Designing an antibody Fv against DnaJ homolog subfamily B member 9

The target is DnaJ homolog subfamily B member 9 from Steinernema, possibly just one domain of it.

Target sequence: MFPNRLCPKNFYDLLGIRQNATNAELREAYNSLTRNYHPFTATREEVDKHERIHAAYDVLRDSSRRQRYDQILARNAGIPSTKPTFWEQPIM

Starting Fv, numbered sequentially along each chain: VH: EVKLVESGGGLVQPGGSLKLSCAASGITFGDYIMSWVRQTPEKRLEWVAYISPRGYLIYYPDTVKGRFTISRDNAKNSLYLQMSSLRSEDTAMYYCARTDNTDDTPHPMDVWGAGTTVTVSS VL: DIQMTQSPSSLSASLGGKVTITCKASQDISKYLAWYQHKPGKGPRLLIQYTSKLQPDIPSRFTGSGSGRDYSFSISNLEPEDIAIYYCLQYDSSLTFGGGTQLEIK

Predicted starting complex, target first:
Amino acid sequence: MFPNRLCPKNFYDLLGIRQNATNAELREAYNSLTRNYHPFTATREEVDKHERIHAAYDVLRDSSRRQRYDQILARNAGIPSTKPTFWEQPIM
Amino acid sequence: EVKLVESGGGLVQPGGSLKLSCAASGITFGDYIMSWVRQTPEKRLEWVAYISPRGYLIYYPDTVKGRFTISRDNAKNSLYLQMSSLRSEDTAMYYCARTDNTDDTPHPMDVWGAGTTVTVSS
Amino acid sequence: DIQMTQSPSSLSASLGGKVTITCKASQDISKYLAWYQHKPGKGPRLLIQYTSKLQPDIPSRFTGSGSGRDYSFSISNLEPEDIAIYYCLQYDSSLTFGGGTQLEIK
């Protein structure tokens, strides 16, 4: 079994869903990841993690931004990847 | 040292809009959680907005949700509060405040500005 | 929402004396309780966090204690510069301030 050191490769990996996930599956994954988050007592690491989760959700919940994101993934699929660094991408 | 300076307050009619600014100096602004807190004429303190360091997590109490928008521009070391559909109950001194959570423990707001006054009156 | 009940709303005490202010939360807040001092023309000043942790440069005559729902704040050896409004803040979930206590020195 792999250790808990998995680095997500994209927004879908970060949210723990397939690229073909429905909007309902996307919303449930987001809700599950954020249900017990307490922003006012969160540690720095918890804030960073949940910023990434929310950024992924903002892109994927909008059909136009999701389509654009999927095109970026397809464009990069044949490239040896230390990318994408989703924090360094514009979020629209 | 660390300094937060609010501006943009003034007199506005009910239903009007106003944008507050907070200029930060003496810190790496983008590392910190920022909040807006207001003090009413009755001297009650009320939290009104929260924004995470990169701006992806934003929270409001129900009293202002849908009417106030917090934002930040980390390149300009600036925090903003766009207020719309203003009511007389929004009359207050508005403070920006920083939370320093750079260690692994939760913290309350530790640095505040001196505030800017918003008066909503006919 | 967690409600915070701060008592008293005002008090008057003599120089060199001691005062105690209390805050009661509507539920257990796990010691995530801070105390602030607020003077006219300035922003609130953080005195104590996590019930009893004194901030840097705050004199040890300011003390805090409590657990669960019940919290206390005391100032001993009162000085003229202690005239202010004092607030508790719970930060266990959202942010809720107590109603404030105006301290006067007679």

Every structure here is predicted, and each verdict on binding is computed from those structures, not measured.

1. Problem: The first candidate changes VH Asp31 to Trp in CDR-H1 and VH Ser52 to Tyr in CDR-H2. The aspartate grazes target Arg44, and the serine hydrogen-bonds to target Glu51. Does this raise, lower or preserve binding? Solution: It lowers predicted binding sharply, leaving no reliable pose, so the starting design remains the baseline. A tyrosine may not fit where serine sits against Glu51, though the tryptophan could also be responsible.

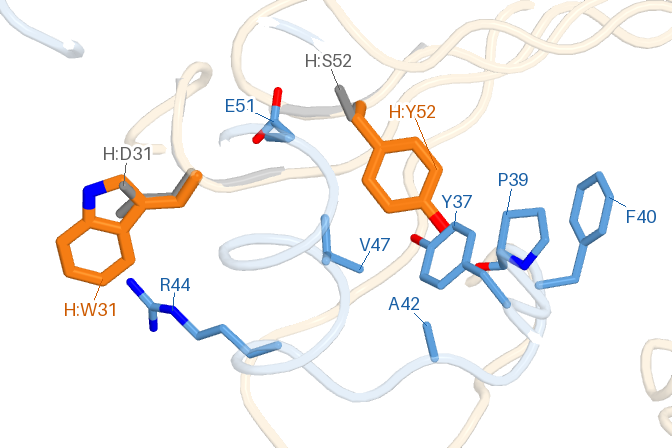
VH Ser52 to Tyr and Asp31 to Trp, overlaid on the baseline pose near target Arg44 and Glu51, with old side chains gray, new ones orange and the target blue. Here and below, any dashes link polar atoms that lie close in one sampled model; only those that persist from model to model count as bonds in the text.

2. Problem: VH Asp31 goes to Asn, and VH Tyr59, which rests against target Pro39 from CDR-H2, goes to Arg. What is the expected outcome relative to the baseline? Solution: Binding is likely much impaired. The complex cannot be modelled with confidence, and both substitutions are dropped. Losing an aromatic face against proline is a plausible cause, but neither change is tested alone.

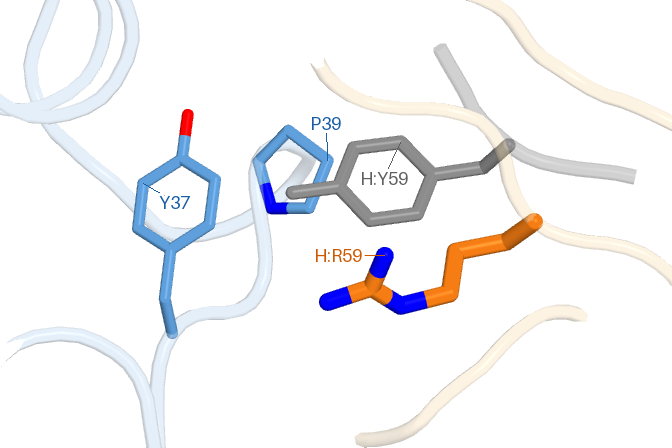
VH Tyr59 to Arg, with target Tyr37 and Pro39.

3. Problem: How would binding shift with VH Asp103 to Ser in CDR-H3 and VL Ser94 to Tyr in CDR-L3? The aspartate only brushes target Arg44, while the serine lies against target Phe40. Solution: It would probably strengthen, and this becomes the baseline. VL Tyr94 keeps the Phe40 contact, VH Ser103 grazes target Thr43 and Arg44, and VH Pro53 now meets target Val47. A second ring may cover Phe40 better than serine does, although the credit is shared.

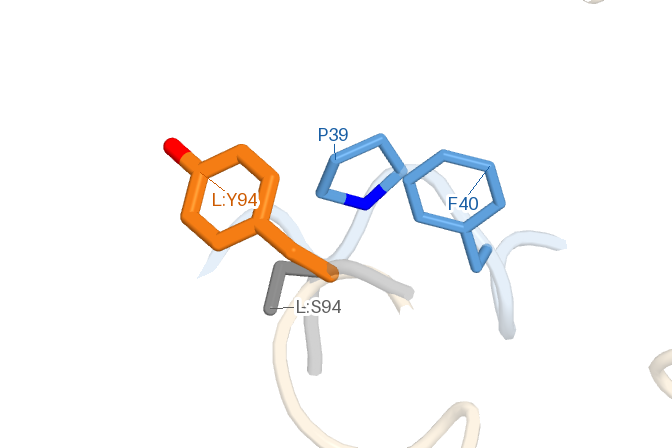
VL Ser94 to Tyr, with target Pro39 and Phe40.

4. Problem: In CDR-H3, VH Thr102 goes to Met and VH Pro106 to Leu. The threonine has a glancing contact with target Arg44, and the proline presses on target Thr41. Is this a worse binder than the baseline? Solution: Yes, it is predicted to be far worse, with no dependable pose, and is set aside. Added bulk or the loss of proline's rigidity may disturb the loop.

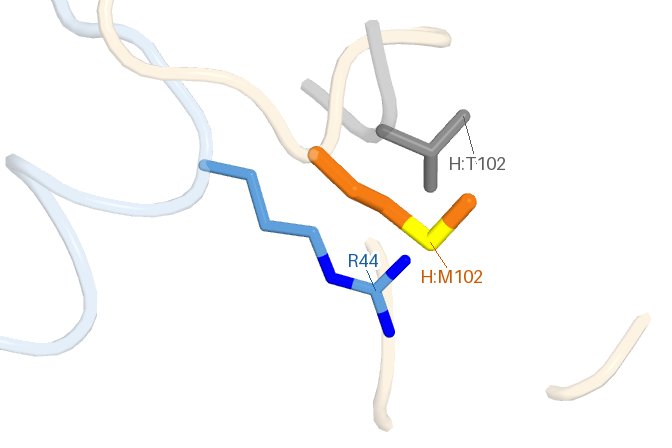
VH Thr102 to Met, overlaid on the baseline pose beside target Arg44.

5. Problem: VH Tyr56 in CDR-H2 lies across target Glu51, His54, Ala55 and Ile91, and makes backbone hydrogen bonds with the first two. Does VH Tyr56 to Gln raise, lower or preserve binding? Solution: It preserves predicted binding, and the baseline stays. Glutamine keeps both backbone bonds and packs against only Glu51 and Ala55, which suggests that the ring is dispensable.

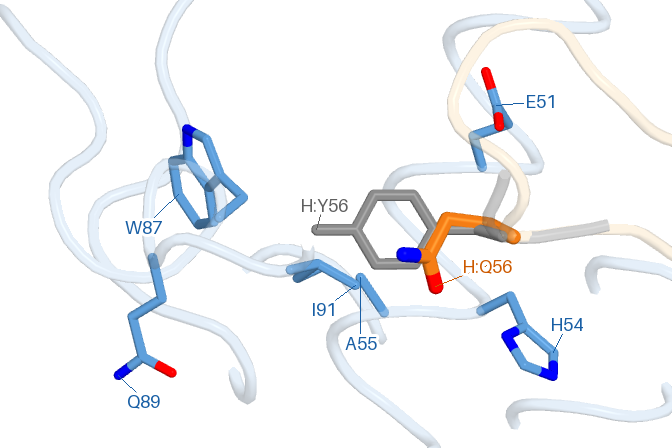
VH Tyr56 to Gln, with target Glu51, His54, Ala55 and Ile91.

6. Problem: VH Arg54 in CDR-H2 forms salt bridges with target Asp48 and Glu51, bonds to Glu51 through its backbone, and touches target Trp87. What should we expect from VH Arg54 to His? Solution: Binding is likely improved, and histidine joins the baseline. The salt bridges go, but the backbone bond stays, and the ring hydrogen-bonds to Glu51 and Trp87 while packing against both. A compact polar ring may suit this spot better than a long, flexible cation, whose exposed salt bridges can be worth little.

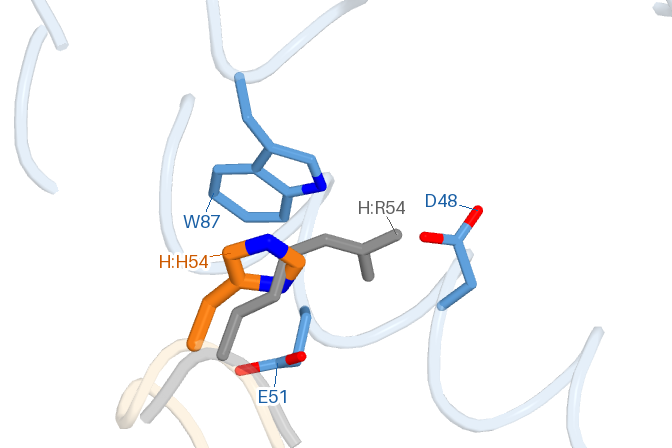
VH Arg54 to His, with target Asp48, Glu51 and Trp87.

7. Problem: How would binding shift if VH His54 went back to Arg and VH Tyr56 to Ser? Both currently contact target Glu51 and Trp87, and the tyrosine also covers target His54 and Ala55. Solution: It would likely weaken greatly. No convincing pose emerges, and the baseline holds. Arginine supported a pose earlier, so serine may be too small to cover the target helix, at least once the histidine is gone.

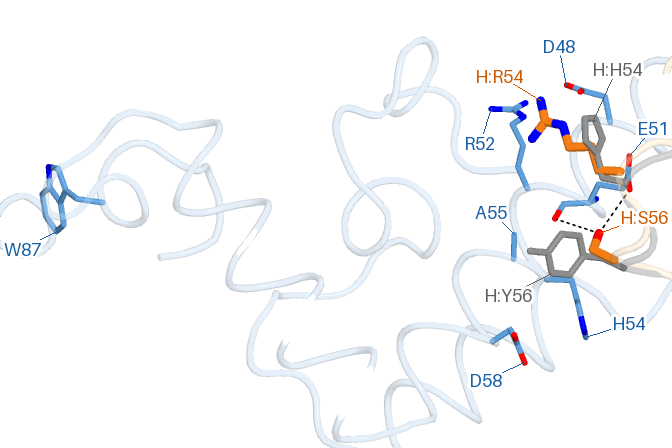
VH Tyr56 to Ser and His54 to Arg, with target Glu51, His54, Ala55 and Trp87.

8. Problem: In CDR-H2, VH Pro53 goes to Lys and VH His54 to Met. The proline skims target Val47 and Glu51, and the histidine bonds to target Glu51 and Trp87. Does this bind worse than the baseline? Solution: Yes, far worse by prediction, and with no trustworthy pose it is discarded. Methionine cannot reproduce the ring's hydrogen bonds, and removing proline may loosen the turn.

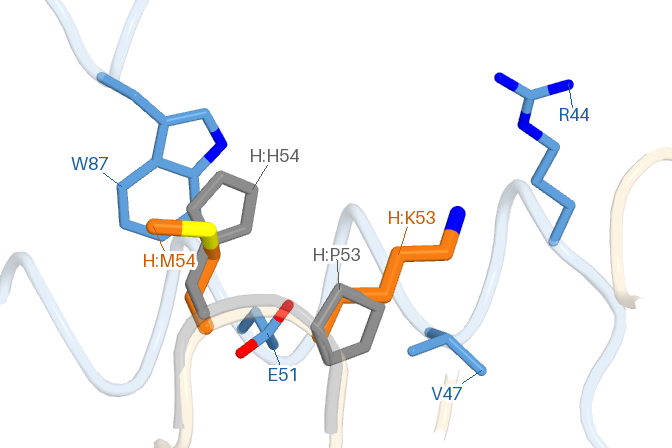
VH His54 to Met and Pro53 to Lys, overlaid on the baseline pose near target Val47, Glu51 and Trp87.

9. Problem: This candidate combines VH Tyr50 to Arg, VH Tyr56 to Leu, VH Tyr59 to Leu and VL Asp92 to Arg. These CDR-H2 tyrosines touch target Pro39 and Phe40, the helix around Glu51, and Pro39, respectively. The CDR-L3 aspartate grazes target Thr41. Is binding raised, lowered or preserved? Solution: Predicted binding falls steeply, the pose becomes uncertain, and nothing is kept. Stripping two rings from around Pro39 is a reasonable suspect, but the four changes cannot be separated.

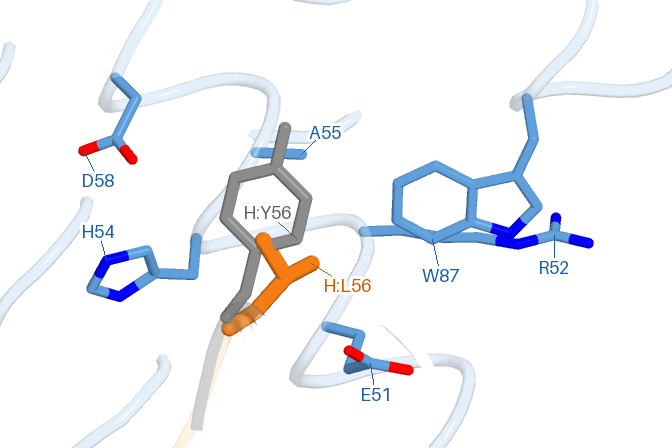
VH Tyr56 to Leu, overlaid on the baseline pose near target Glu51, His54, Ala55 and Trp87.

10. Problem: In CDR-L3, VL Asp92 goes to Tyr and VL Leu95 to Pro. The aspartate sits at the edge of target Thr41, and the leucine rests on target Phe40. How is this expected to compare with the baseline? Solution: It likely binds better, and both substitutions carry forward. VL Pro95 retains the Phe40 contact and VL Tyr92 lightly touches Phe40 and Thr41, while VH Tyr50 loses its hydrogen bond to the target Pro39 backbone. These contacts do not explain the gain, though proline may stiffen the loop.

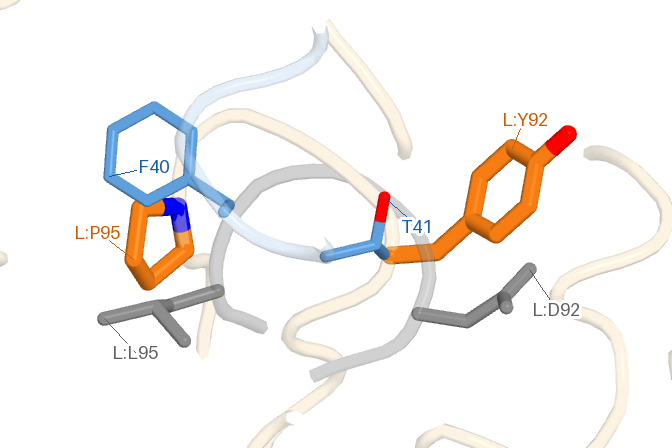
VL Leu95 to Pro and Asp92 to Tyr, with target Phe40 and Thr41.

11. Problem: How would binding shift with VH Tyr56 to Ile, VH Ser103 to Asp, VH Asp104 to Asn and VL Ser93 to Arg? The tyrosine covers the target helix around Glu51. The other three, in CDR-H3 and CDR-L3, merely brush target Arg44, Thr43 and Phe40, respectively. Solution: It would probably strengthen, and all four enter the baseline. VH Asn104 hydrogen-bonds to target Thr43 and the backbone of Arg44 and Glu45, VL Arg93 bonds to target His38, and VH Asn101 gains a bond to the target Ala42 backbone. VH Ile56 packs against target Glu51 and His54, although VH positions 55 and 56 lose their backbone bonds to Glu51. VH Asp103 makes no lasting contact. A neutral amide may sit beside acidic Glu45 more comfortably than aspartate, but no substitution is isolated.

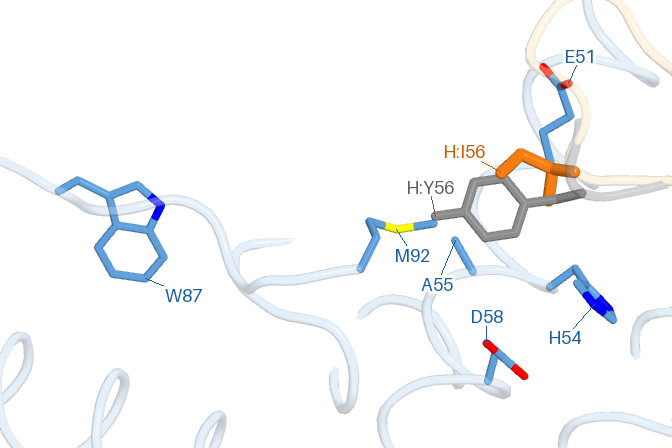
VH Tyr56 to Ile, with target Glu51, His54, Ala55 and Trp87.

12. Problem: In CDR-H3, VH Asn101 goes to Asp and VH Thr102 to Ile. The asparagine bonds to the target Ala42 backbone and leans on target Arg44, which the threonine grazes. Is the result a worse binder? Solution: Yes, it is predicted to be much worse, with no credible pose, so the baseline stands. Aspartate lacks the amide NH2 that could donate to a backbone carbonyl, though isoleucine may contribute too.

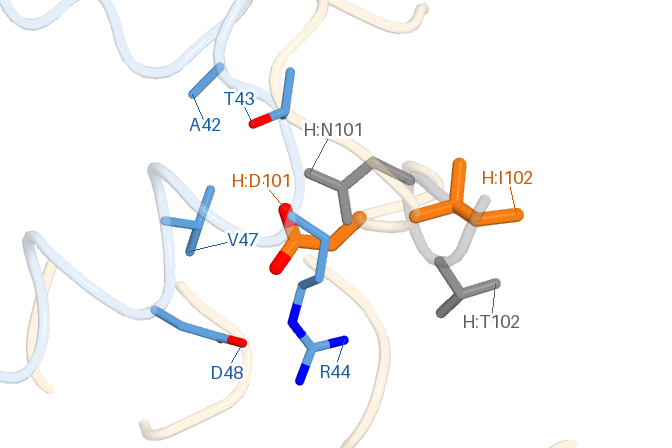
VH Asn101 to Asp and Thr102 to Ile, overlaid on the baseline pose near target Ala42 and Arg44.

13. Problem: Does VH Asn101 to Ser alone, at that same contact with target Ala42 and Arg44, raise, lower or preserve binding? Solution: It lowers predicted binding and is not kept. Serine loses the Ala42 bond and only skims Arg44. VH Asn104 also loses its bonds to target Thr43 and the Arg44 backbone, packing against Thr43 instead. The longer amide at VH 101 seems to hold a shared network together.

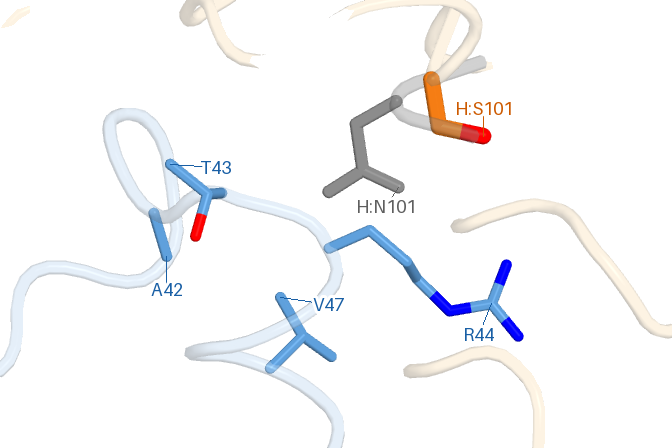
VH Asn101 to Ser, with target Ala42, Thr43 and Arg44.

14. Problem: VH Asn101, VH Pro106, VL Arg93 and VL Tyr94 all go to Ser. They currently engage target Ala42 and Arg44, Thr41, His38 and Phe40, respectively. What outcome should we expect against the baseline? Solution: Binding is likely severely impaired, and the candidate is dropped. VH Ser106 gains a bond to the Thr41 backbone, but the Ala42 and His38 bonds vanish, and both VL serines scarcely reach Phe40. VH Tyr50 also slips off target Pro39, and VH Asn104 loses its Arg44 bond. One new hydrogen bond apparently cannot offset so much lost contact.

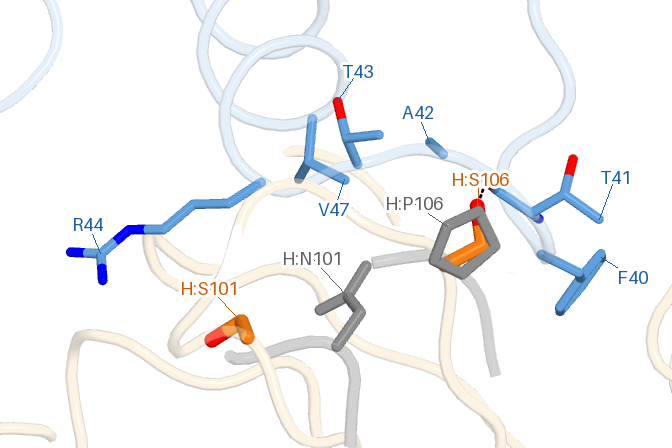
VH Pro106 to Ser and Asn101 to Ser, with target Thr41, Ala42 and Arg44.

15. Problem: How would binding shift with VH Tyr50 to Trp, VH Ile56 to Lys, VH Tyr59 to Asp and VL Arg93 to Met? Both tyrosines touch target Pro39, the first also reaching Phe40. The isoleucine meets target Glu51 and His54, and the arginine bonds to target His38. Solution: It would likely weaken drastically. The model finds no secure pose, and the baseline is unchanged. Altered packing around Pro39 and the loss of a hydrogen-bonding partner for His38 are both possible causes.

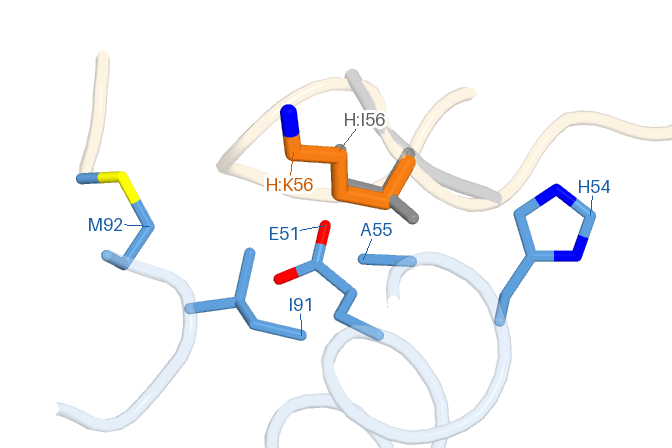
VH Ile56 to Lys, with target Glu51, His54 and Ala55.

16. Problem: VH Pro108 in CDR-H3 has no steady contact with the target. Does VH Pro108 to Thr make a worse binder? Solution: No, it is predicted to bind better, and it is kept. Threonine makes no steady contact either, but VH Pro53 gains packing against target Val47, and VL Tyr91 against target Phe40. The effect is presumably indirect, perhaps through the loop's shape.

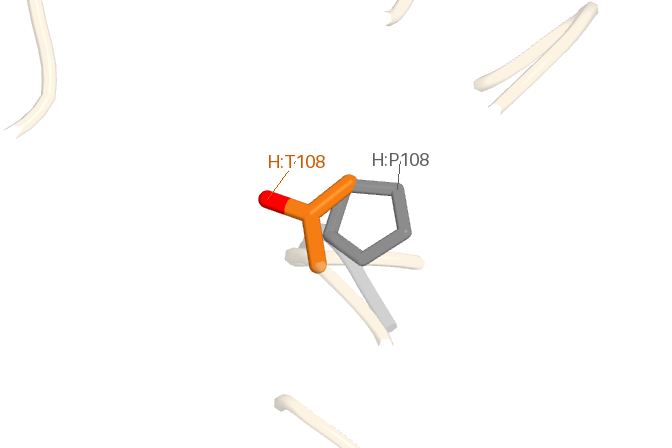
VH Pro108 to Thr, with no target residue close enough to be drawn.

This last candidate is the best overall, with a confidently modelled interface and far better predicted binding than the start. It differs by VH His54, Ile56, Asn104 and Thr108, and VL Tyr92, Arg93, Tyr94 and Pro95.

Final Fv: VH: EVKLVESGGGLVQPGGSLKLSCAASGITFGDYIMSWVRQTPEKRLEWVAYISPHGILIYYPDTVKGRFTISRDNAKNSLYLQMSSLRSEDTAMYYCARTDNTDNTPHTMDVWGAGTTVTVSS VL: DIQMTQSPSSLSASLGGKVTITCKASQDISKYLAWYQHKPGKGPRLLIQYTSKLQPDIPSRFTGSGSGRDYSFSISNLEPEDIAIYYCLQYYRYPTFGGGTQLEIK

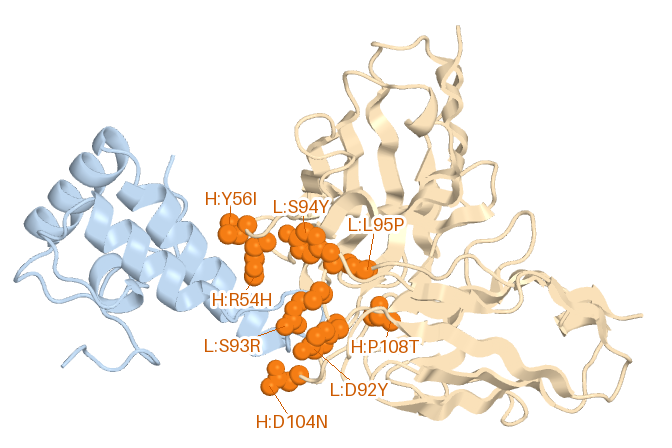
The whole final complex, with the target pale blue, the binder pale orange and side chains that differ from the start as orange spheres.

So what does this target want? The predictions favor rings around its Pro39 and Phe40 loop, supplied by VH Trp47, Tyr50 and Tyr59 and VL Tyr91, Tyr94 and Pro95. At the loop's edges, VL Arg93 bonds to target His38, while VH Pro106 and VL Tyr32 rest on target Thr41. From target Ala42 to Glu45, they favor neutral amides at VH 101 and 104 that can bond to backbone. Around target Glu51, they favor small, polar VH Ser52 and a hydrogen-bonding ring in VH His54, with VH Ile56 and Leu57 covering the helix. VH 56 need not be aromatic.

The clearest thing to avoid is shortening VH Asn101 to serine. With less certainty, since these changes came in groups, the predictions also disfavor bulk at VH 52, larger hydrophobic residues at VH 102, and replacing VH Tyr50, Pro53, Tyr59 or Pro106.